# Fitting a helical minibinder to sigma-24

The surface this binder covers is mostly helical, with a leucine-rich patch, an aromatic ledge beside an acidic loop residue, and a helix bearing positive charges. It belongs to RNA polymerase subunit sigma-24 from Lacimicrobium alkaliphilum, and the sequence used may be one domain of that protein.

Target sequence: MEKTQVALWVMEAQQGSKASLAALYQHFQPLLFSYAYKSCNNSSLADDAVHNAWLKVMHGLKKLQEPHAFRSWLYRAVRWQLLDQGRRVQHQSLDDDQLIATSREKDLDLLRLVNQLHGDEREVIELFYLHELSIEEVSDILQLASGTIKSRLFRARQTLKQLYSGE

Starting binder, 75 residues: SEKIEELREVIKELFEAAREVRKAIEKLKKIAKENGNNKELEEIIEELISIRRKLIIALIQLDDELDKEEEKAAQ

Predicted complex (target, then binder):
Amino acid sequence: MEKTQVALWVMEAQQGSKASLAALYQHFQPLLFSYAYKSCNNSSLADDAVHNAWLKVMHGLKKLQEPHAFRSWLYRAVRWQLLDQGRRVQHQSLDDDQLIATSREKDLDLLRLVNQLHGDEREVIELFYLHELSIEEVSDILQLASGTIKSRLFRARQTLKQLYSGE
Amino acid sequence: SEKIEELREVIKELFEAAREVRKAIEKLKKIAKENGNNKELEEIIEELISIRRKLIIALIQLDDELDKEEEKAAQ
């Protein structure tokens, strides 16, 4: 249902619809920023990565042969920009080592513990559960086999269970 | 087994529920923006964000339970 709507917006934007292009931007911009910020913990760098990803994707939009691939392509473009910045690993450590001063008490649950996961485990949890991407889409974004994605999700869940229960 | 299939169906339903809650949040944010930030509406949005987070937590825990059941069935 959501994939069908995105594919429709892509096809309409390929044909010149400014309204459909705006819909794609409005729908994805906050999601992409959230993903990028979690990776680099820097709003200026996240903005740059997302902006540059949009530039690249918009340049190639008319040539995209599979409109249903737009979402994973856009996330992969953001990830590529973040890798070029070379800061992925450092921000994961800083998030874990810095006490974030406050969140509401209902935010001190399992999802807060996701920030304590090491990079590749945190990334698969975020993409699959928080961003609602399929195993196949996560595989495409990360350039890893679907079996590797599944095994990382399994390990990430085990790590979260240990952290949550104190085990 | 029948327990594994029931767990998969519940997980699918909860993923769909979390997705629908996210869509509702997005619609409410648009309504709030168009009508000049309403305190009551903002509080409802925050409650829905909390509900979606709890659905995601439940999904993670149910996937862990499914893993355990699949391992038992494979033995």
């Amino acid at each position: 249902m959501e994939k069908t709507q995105v594919a429709l917006w892509v096809m309409e934007a390929q044909q010149g619809s400014k309204a459909s292009l705006a819909a794609l931007y409005q729908h994805f911009q906050p999601l992409l920023f959230s993903y990028a910020y979690k990776s680099c913990n820097n709003s200026s760098l996240a903005d740059d990565a997302v902006h540059n990803a949009w530039l690249k994707v918009m340049h190639g939009l008319k040539k995209l042969q599979e409109p249903h691939a737009f979402r994973s392509w856009l996330y992969r473009a953001v990830r590529w920009q973040l890798l070029d910045q070379g800061r992925r690993v450092q921000h994961q450590s800083l998030d874990d080592d810095q006490l974030i001063a406050t969140s509401r008490e209902k935010d001190l649950d399992l999802l807060r513990l996701v920030n304590q996961l090491h990079g590749d485990e945190r990334e698969v949890i975020e993409l699959f559960y928080l961003h609602e991407l399929s195993i196949e889409e996560v595989s495409d974004i990360l350039q890893l086999a679907s079996g590797t994605i599944k095994s990382r999700l399994f390990r990430a869940r085990q790590t979260l269970k240990q952290l949550y229960s104190g085990e | 087994s029948e327990k594994i299939e029931e767990l998969r169906e519940v997980i699918k339903e909860l993923f769909e529920a979390a997705r629908e809650v996210r869509k509702a949040i997005e619609k409410l944010k648009k309504i709030a923006k168009e009508n000049g930030n309403n305190k009551e509406l903002e509080e409802i949005i925050e409650e829905l964000i909390s509900i979606r987070r709890k659905l995601i937590i439940a999904l993670i825990q149910l996937d862990d339970e499914l893993d355990k059941e699949e391992e038992k069935a494979a033995q």

Every structure and binding outcome here comes from a predictive model, and none is measured.

At the start, the binder's second helix lays I56, I57 and I60 across target residues including L110, Y129 and L130, and points D63, D64 and D67 toward the target's basic helix. Binder R22, on the first helix, and R52, on the second, form salt bridges with target E132. All mutations are in the binder, and each trial modifies the running best, initially this design.

## The second helix against the target's basic helix

Trial 1 makes K3I/D63E, and in simulations of the complex this variant is predicted to bind less favorably than the running best. Binder position 3 has no steady target contact either way. D63 hydrogen-bonds to target Y129 and rests against R157; glutamate keeps both contacts, adding packing on Y129 and a salt bridge to R157. These contacts do not explain the loss, and either mutation could be responsible.

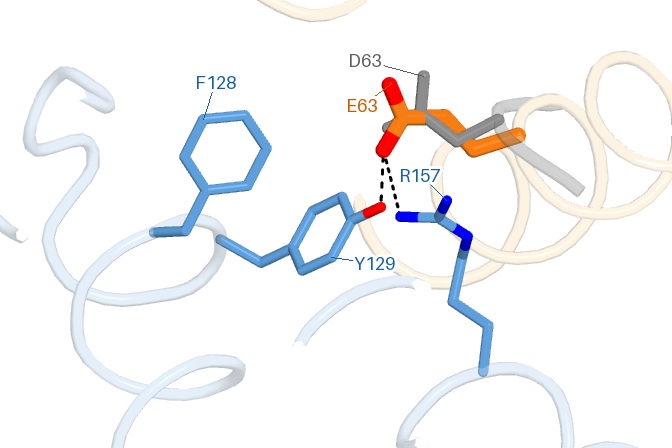
D63E near target F128, Y129 and R157, with the old side chain gray, the new one orange and target residues blue. In every panel, a dashed line is a polar contact in that particular model; some don't hold up in repeat predictions, and the text doesn't count them.

In trial 2, S50A/D64E is predicted to be neutral for binding. Binder position 50 makes no steady contact. D64 has a hydrogen bond to target Q158 and a salt bridge to K161, whereas E64 simply lies against R157 and K161, and binder I60 loses touch with R157. The polar contacts of D64 may be worth little, as is common where water competes for them. The starting design stays.

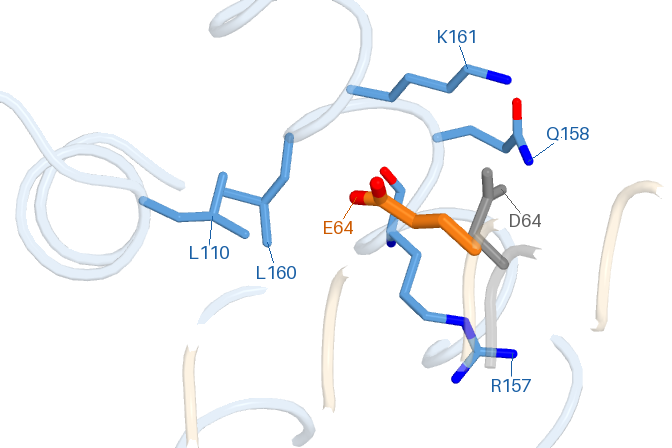
D64E with target L110, R157, Q158, L160 and K161.

Carrying I60L/D67N in trial 3, the binder is greatly impaired in predicted binding. The model cannot place it with confidence, so only the old contacts can be read. I60 nestles among target L110, Y129, R157 and L160, while D67 lies against F154 and pairs with the charge of R157. Leucine moves the side chain's branch point and asparagine removes the charge; either could matter.

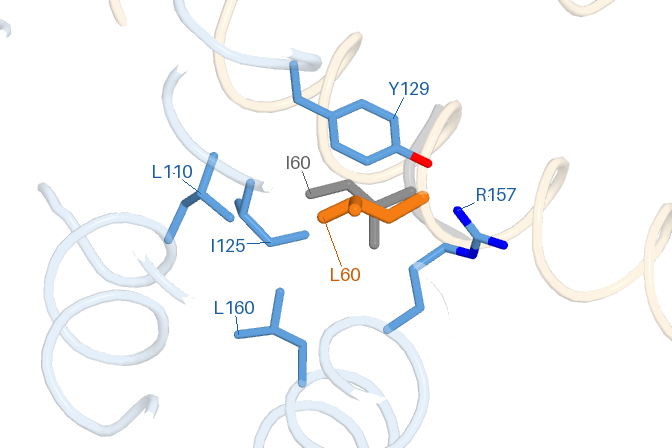
I60L with target L110, I125, Y129, R157 and L160.

Trial 4 makes L59R/D64A, by the model's reckoning a stronger binder than the running best. R59 lies on target Y129 as leucine did, a role that suits arginine's long stem and flat tip. A64 gives up the bonds to Q158 and K161 and only grazes that helix. Elsewhere, binder Q61 gains target Y164, and F15 shifts from F128 and Y129 to E132. Removing a carboxylate may lower the cost of shedding water, though neither mutation can be credited alone. Both are carried forward.

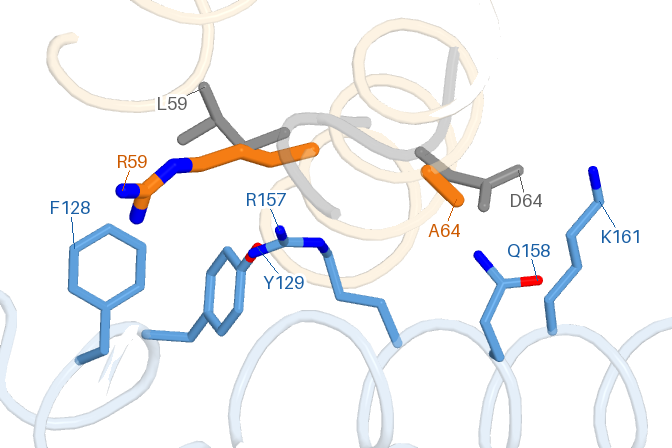
D64A and L59R with target F128, Y129, R157, Q158 and K161.

With D63N/E65Y/K68R in trial 5, predicted binding worsens. N63 still touches target R157 but loses the hydrogen bond and packing with Y129. Y65 loses glutamate's faint contact with K161, and R68, like lysine, holds a positive charge near that positive residue. New contacts from binder R19 to target E2 and from R59 to F128 do not rescue the variant. The lost hydrogen bond may contribute, but cannot be the whole story at position 63, since the D63E variant kept it and also fell behind.

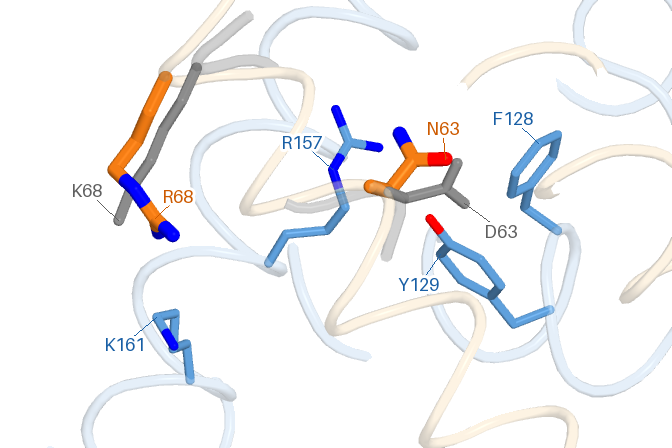
D63N and K68R with target F128, Y129, R157 and K161.

## The leucine patch and the ledge around Y129

In trial 6, R53F/R59Q seems to leave predicted affinity intact. Binder R53 touches only target L111, while phenylalanine spreads over L108, L110, L111 and L130. Q59 stays on Y129, and binder I56 moves from L130 to Y129. A ring suits this oily patch chemically, so its benefit may be offset by the loss of R59, or both changes may matter little. Neither is kept.

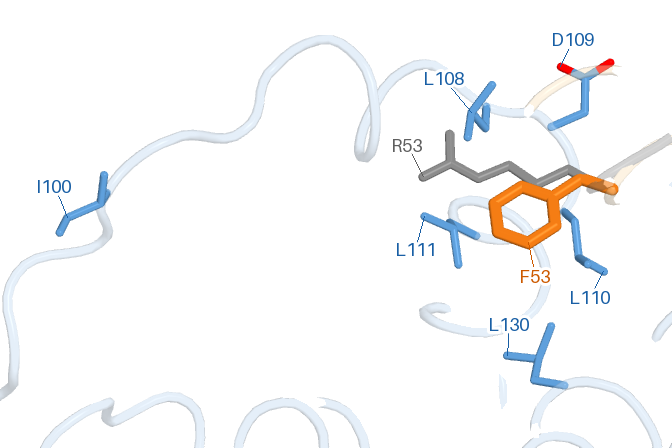
R53F with target I100, L108, D109, L110, L111 and L130.

Trial 7 makes D63V/D67N, which in simulations is predicted to bind far less favorably than the running best. No reliable placement emerges. Valine cannot reproduce D63's hydrogen bond to target Y129, and asparagine cannot form D67's salt bridge to R157. D67N has now appeared twice with this result, which suggests that the charge matters, although each time another interface residue changed too.

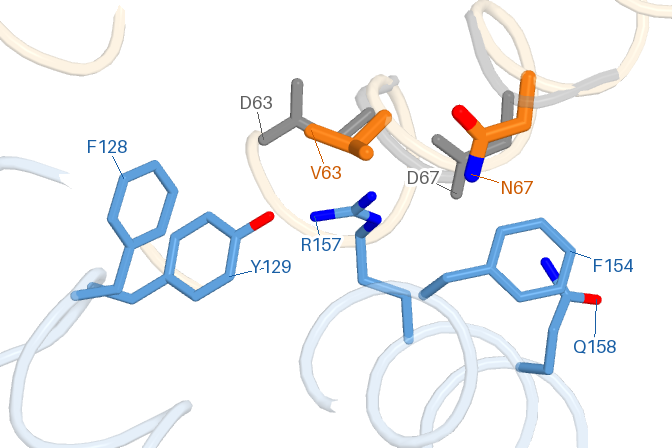
D67N and D63V, with the variant overlaid on the earlier design's pose, beside target F128, Y129, F154, R157 and Q158.

In trial 8, I60A/Q61R is computed to be detrimental to binding. I60 spans target Y129 and L160, but alanine reaches only Y129. R61 touches Y164 as glutamine did. Other contacts appear, including a hydrogen bond from binder S50 to target D107, without making up the difference. Alanine plausibly underfills this hydrophobic site, though R61 may share the blame.

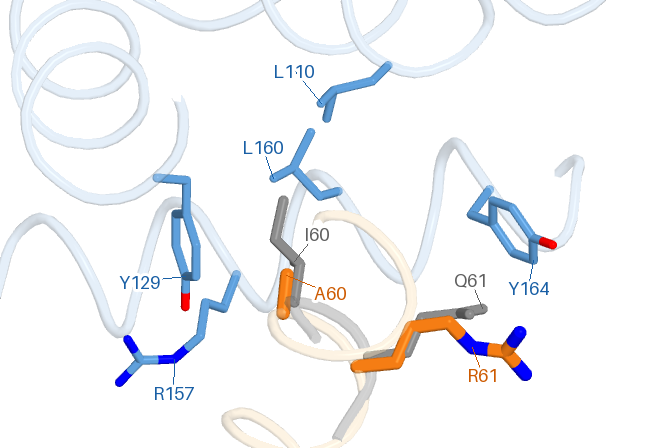
I60A and Q61R with target L110, Y129, R157, L160 and Y164.

Carrying R19S/R53Y/Q61M in trial 9, the binder is improved in predicted binding. S19 hydrogen-bonds to target E132, which arginine merely leaned on. Y53 extends beyond L111 to L110 and L130, and M61 adds L160 and K161 to the contact with Y164. Binder I57 also picks up target D109. Replacing polar side chains with a ring and a flexible methionine probably buries more nonpolar surface, but the shares cannot be separated. All three mutations join the running best.

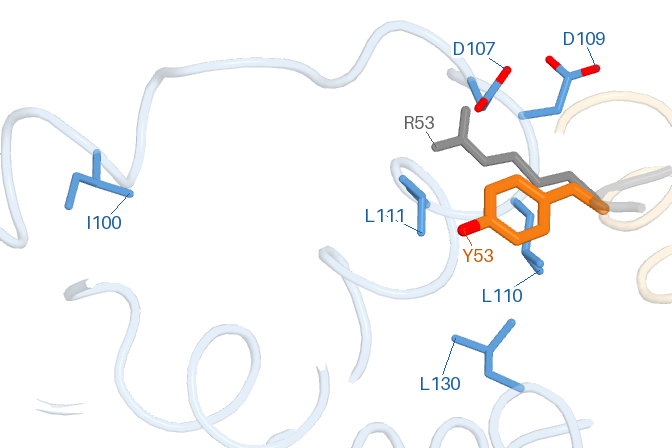
R53Y with target I100, D107, D109, L110, L111 and L130.

## Both helices, from the E132 loop to the rim

Trial 10 makes A18F/E46L, by the model's reckoning a much weaker binder. Binder A18 only brushes target E132, whereas F18 presses against it. E46 has no steady partner and L46 scarcely reaches target R104, which gains a salt bridge from binder E43. A bulky nonpolar ring could crowd E132 or shield its charge from water, but the contacts do not clearly account for so large a drop.

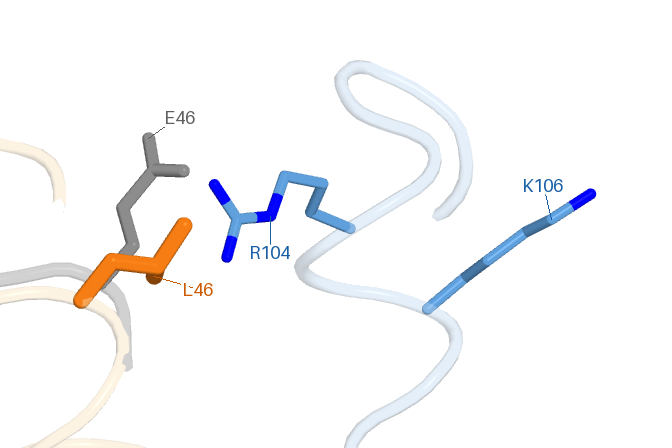
E46L with target R104 and K106.

With R22N/I49K/Y53W in trial 11, predicted binding worsens sharply. Binder R22 forms salt bridges with target E2 and E132, and the short, neutral asparagine holds neither. Position 49 has no steady contact before or after, and W53 touches the same leucines as tyrosine. Binder S19 also loses its hydrogen bond to E132, and I57 leaves D109. The weakened hold on E132 is the likeliest cause, although tryptophan's bulk or a lysine disturbing the binder's fold could contribute.

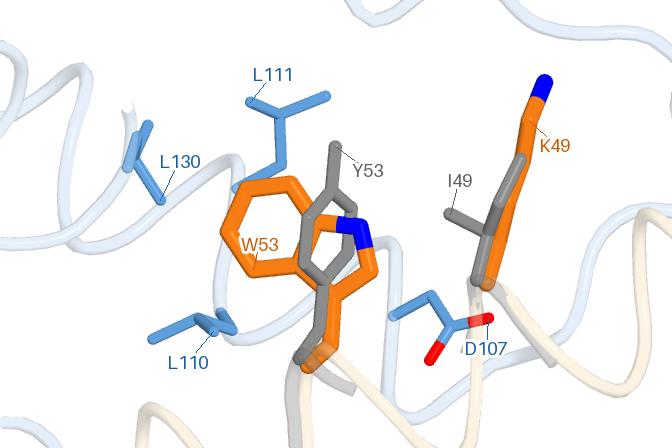
Y53W and I49K with target D107, L110, L111 and L130.

In trial 12, R59W/I60Y seems to diminish modelled affinity greatly. The complex has no trustworthy predicted arrangement. Previously, binder R59 and I60 both rested on target Y129, with I60 also reaching L160. Adjacent large rings may not fit there. With the leucine and alanine variants, this hints that position 60 is sensitive to shape as well as size.

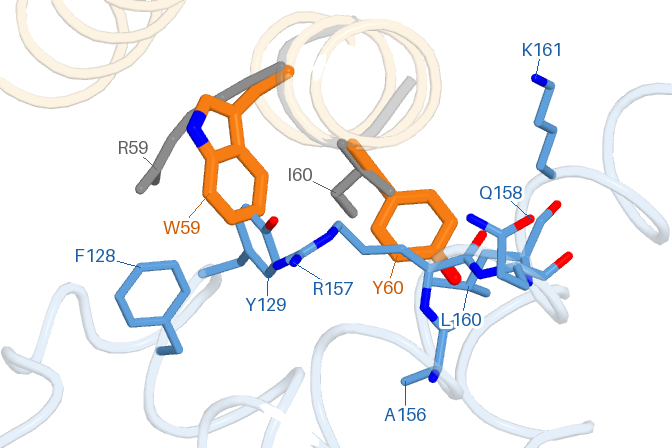
I60Y and R59W, with the variant overlaid on the earlier design's pose, beside target F128, Y129, A156, R157, Q158, L160 and K161.

Trial 13 makes R8K/E42S/A64Y, which from simulations is expected to bind about as favorably as the running best. Binder positions 8 and 42 have no steady target contact. Y64 settles against target Q158 and K161, which alanine only grazes. The added contact brings no evident gain, consistent with a permissive edge position, and the mutations are not kept.

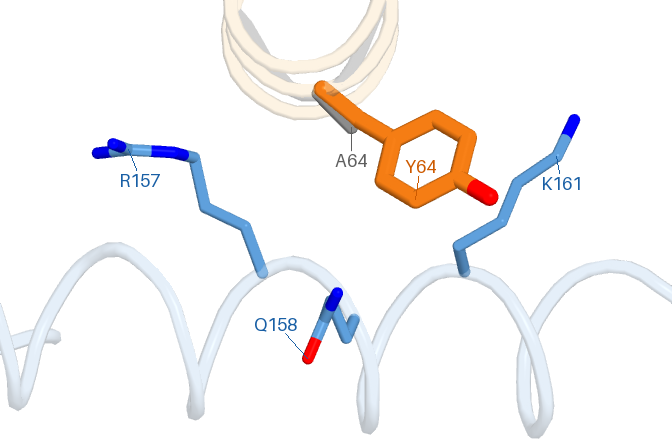
A64Y with target R157, Q158 and K161.

In trial 14, F15L/A18S/R59Y is predicted to be highly detrimental to binding. Binder F15 lies against target E132, and leucine loses that contact. S18 skims E132 as alanine did, while Y59 remains on Y129. Losing F15's ring is the visible change, but serine's weaker helix preference or an awkward fit of Y59 could also matter.

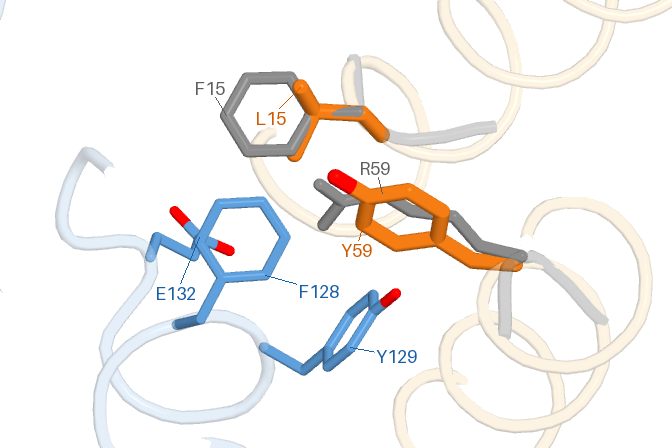
R59Y and F15L with target F128, Y129 and E132.

Carrying E26I/R52K/R59E in trial 15, the binder is severely impaired in predicted binding. Binder R52 hydrogen-bonds to the backbone of target L130 and forms a salt bridge with E132; lysine does neither despite its equal charge. Arginine's forked tip can donate hydrogen bonds in several directions, which probably suits this spot. I26 loses a faint touch on target H27, and E59 stays on Y129 with its charge reversed, so R52K is not the only suspect. A new salt bridge from binder E65 to target K161 does not compensate.

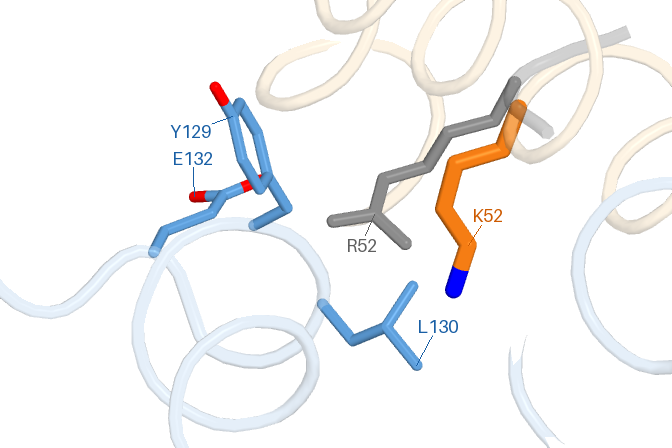
R52K with target Y129, L130 and E132.

## The interface as a whole

The overall best is the trial 9 design, carrying R19S/R53Y/L59R/Q61M/D64A. Its interface is modelled confidently, and it is predicted to bind better than the start.

Final sequence: SEKIEELREVIKELFEAASEVRKAIEKLKKIAKENGNNKELEEIIEELISIRYKLIIARIMLDAELDKEEEKAAQ

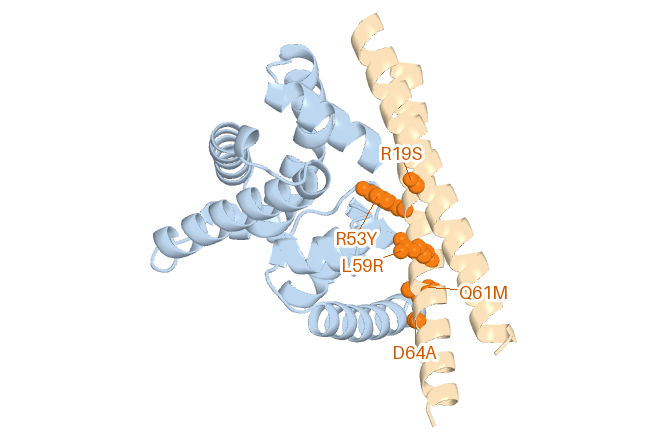
The final complex, with the target pale blue, the binder pale orange and side chains that differ from the start as orange spheres.

Because mutations came in groups, each preference is an inference. The predictions favor a nonpolar center: binder Y53 over target L110, L111 and L130, isoleucines at 56, 57 and 60, and M61 against L160, K161 and Y164. Binder position 59 lies on Y129, where arginine is retained and glutamine appears tolerable.

Around that center, they favor specific polar partners. Binder R22 and R52 hold target E132, supported by S19 and F15, while D63 bonds to Y129 and D67 pairs with R157. Position 64 is permissive and needs no acid.

The predictions argue against resizing or reshaping I60, replacing D63 or D67, or exchanging R22 or R52, even for lysine at 52. Variants with large rings at 18 or 59, or leucine at 15, also fare poorly. The predictions favor covering the target's nonpolar surface while preserving these charged partners, since added contacts alone often bring no gain.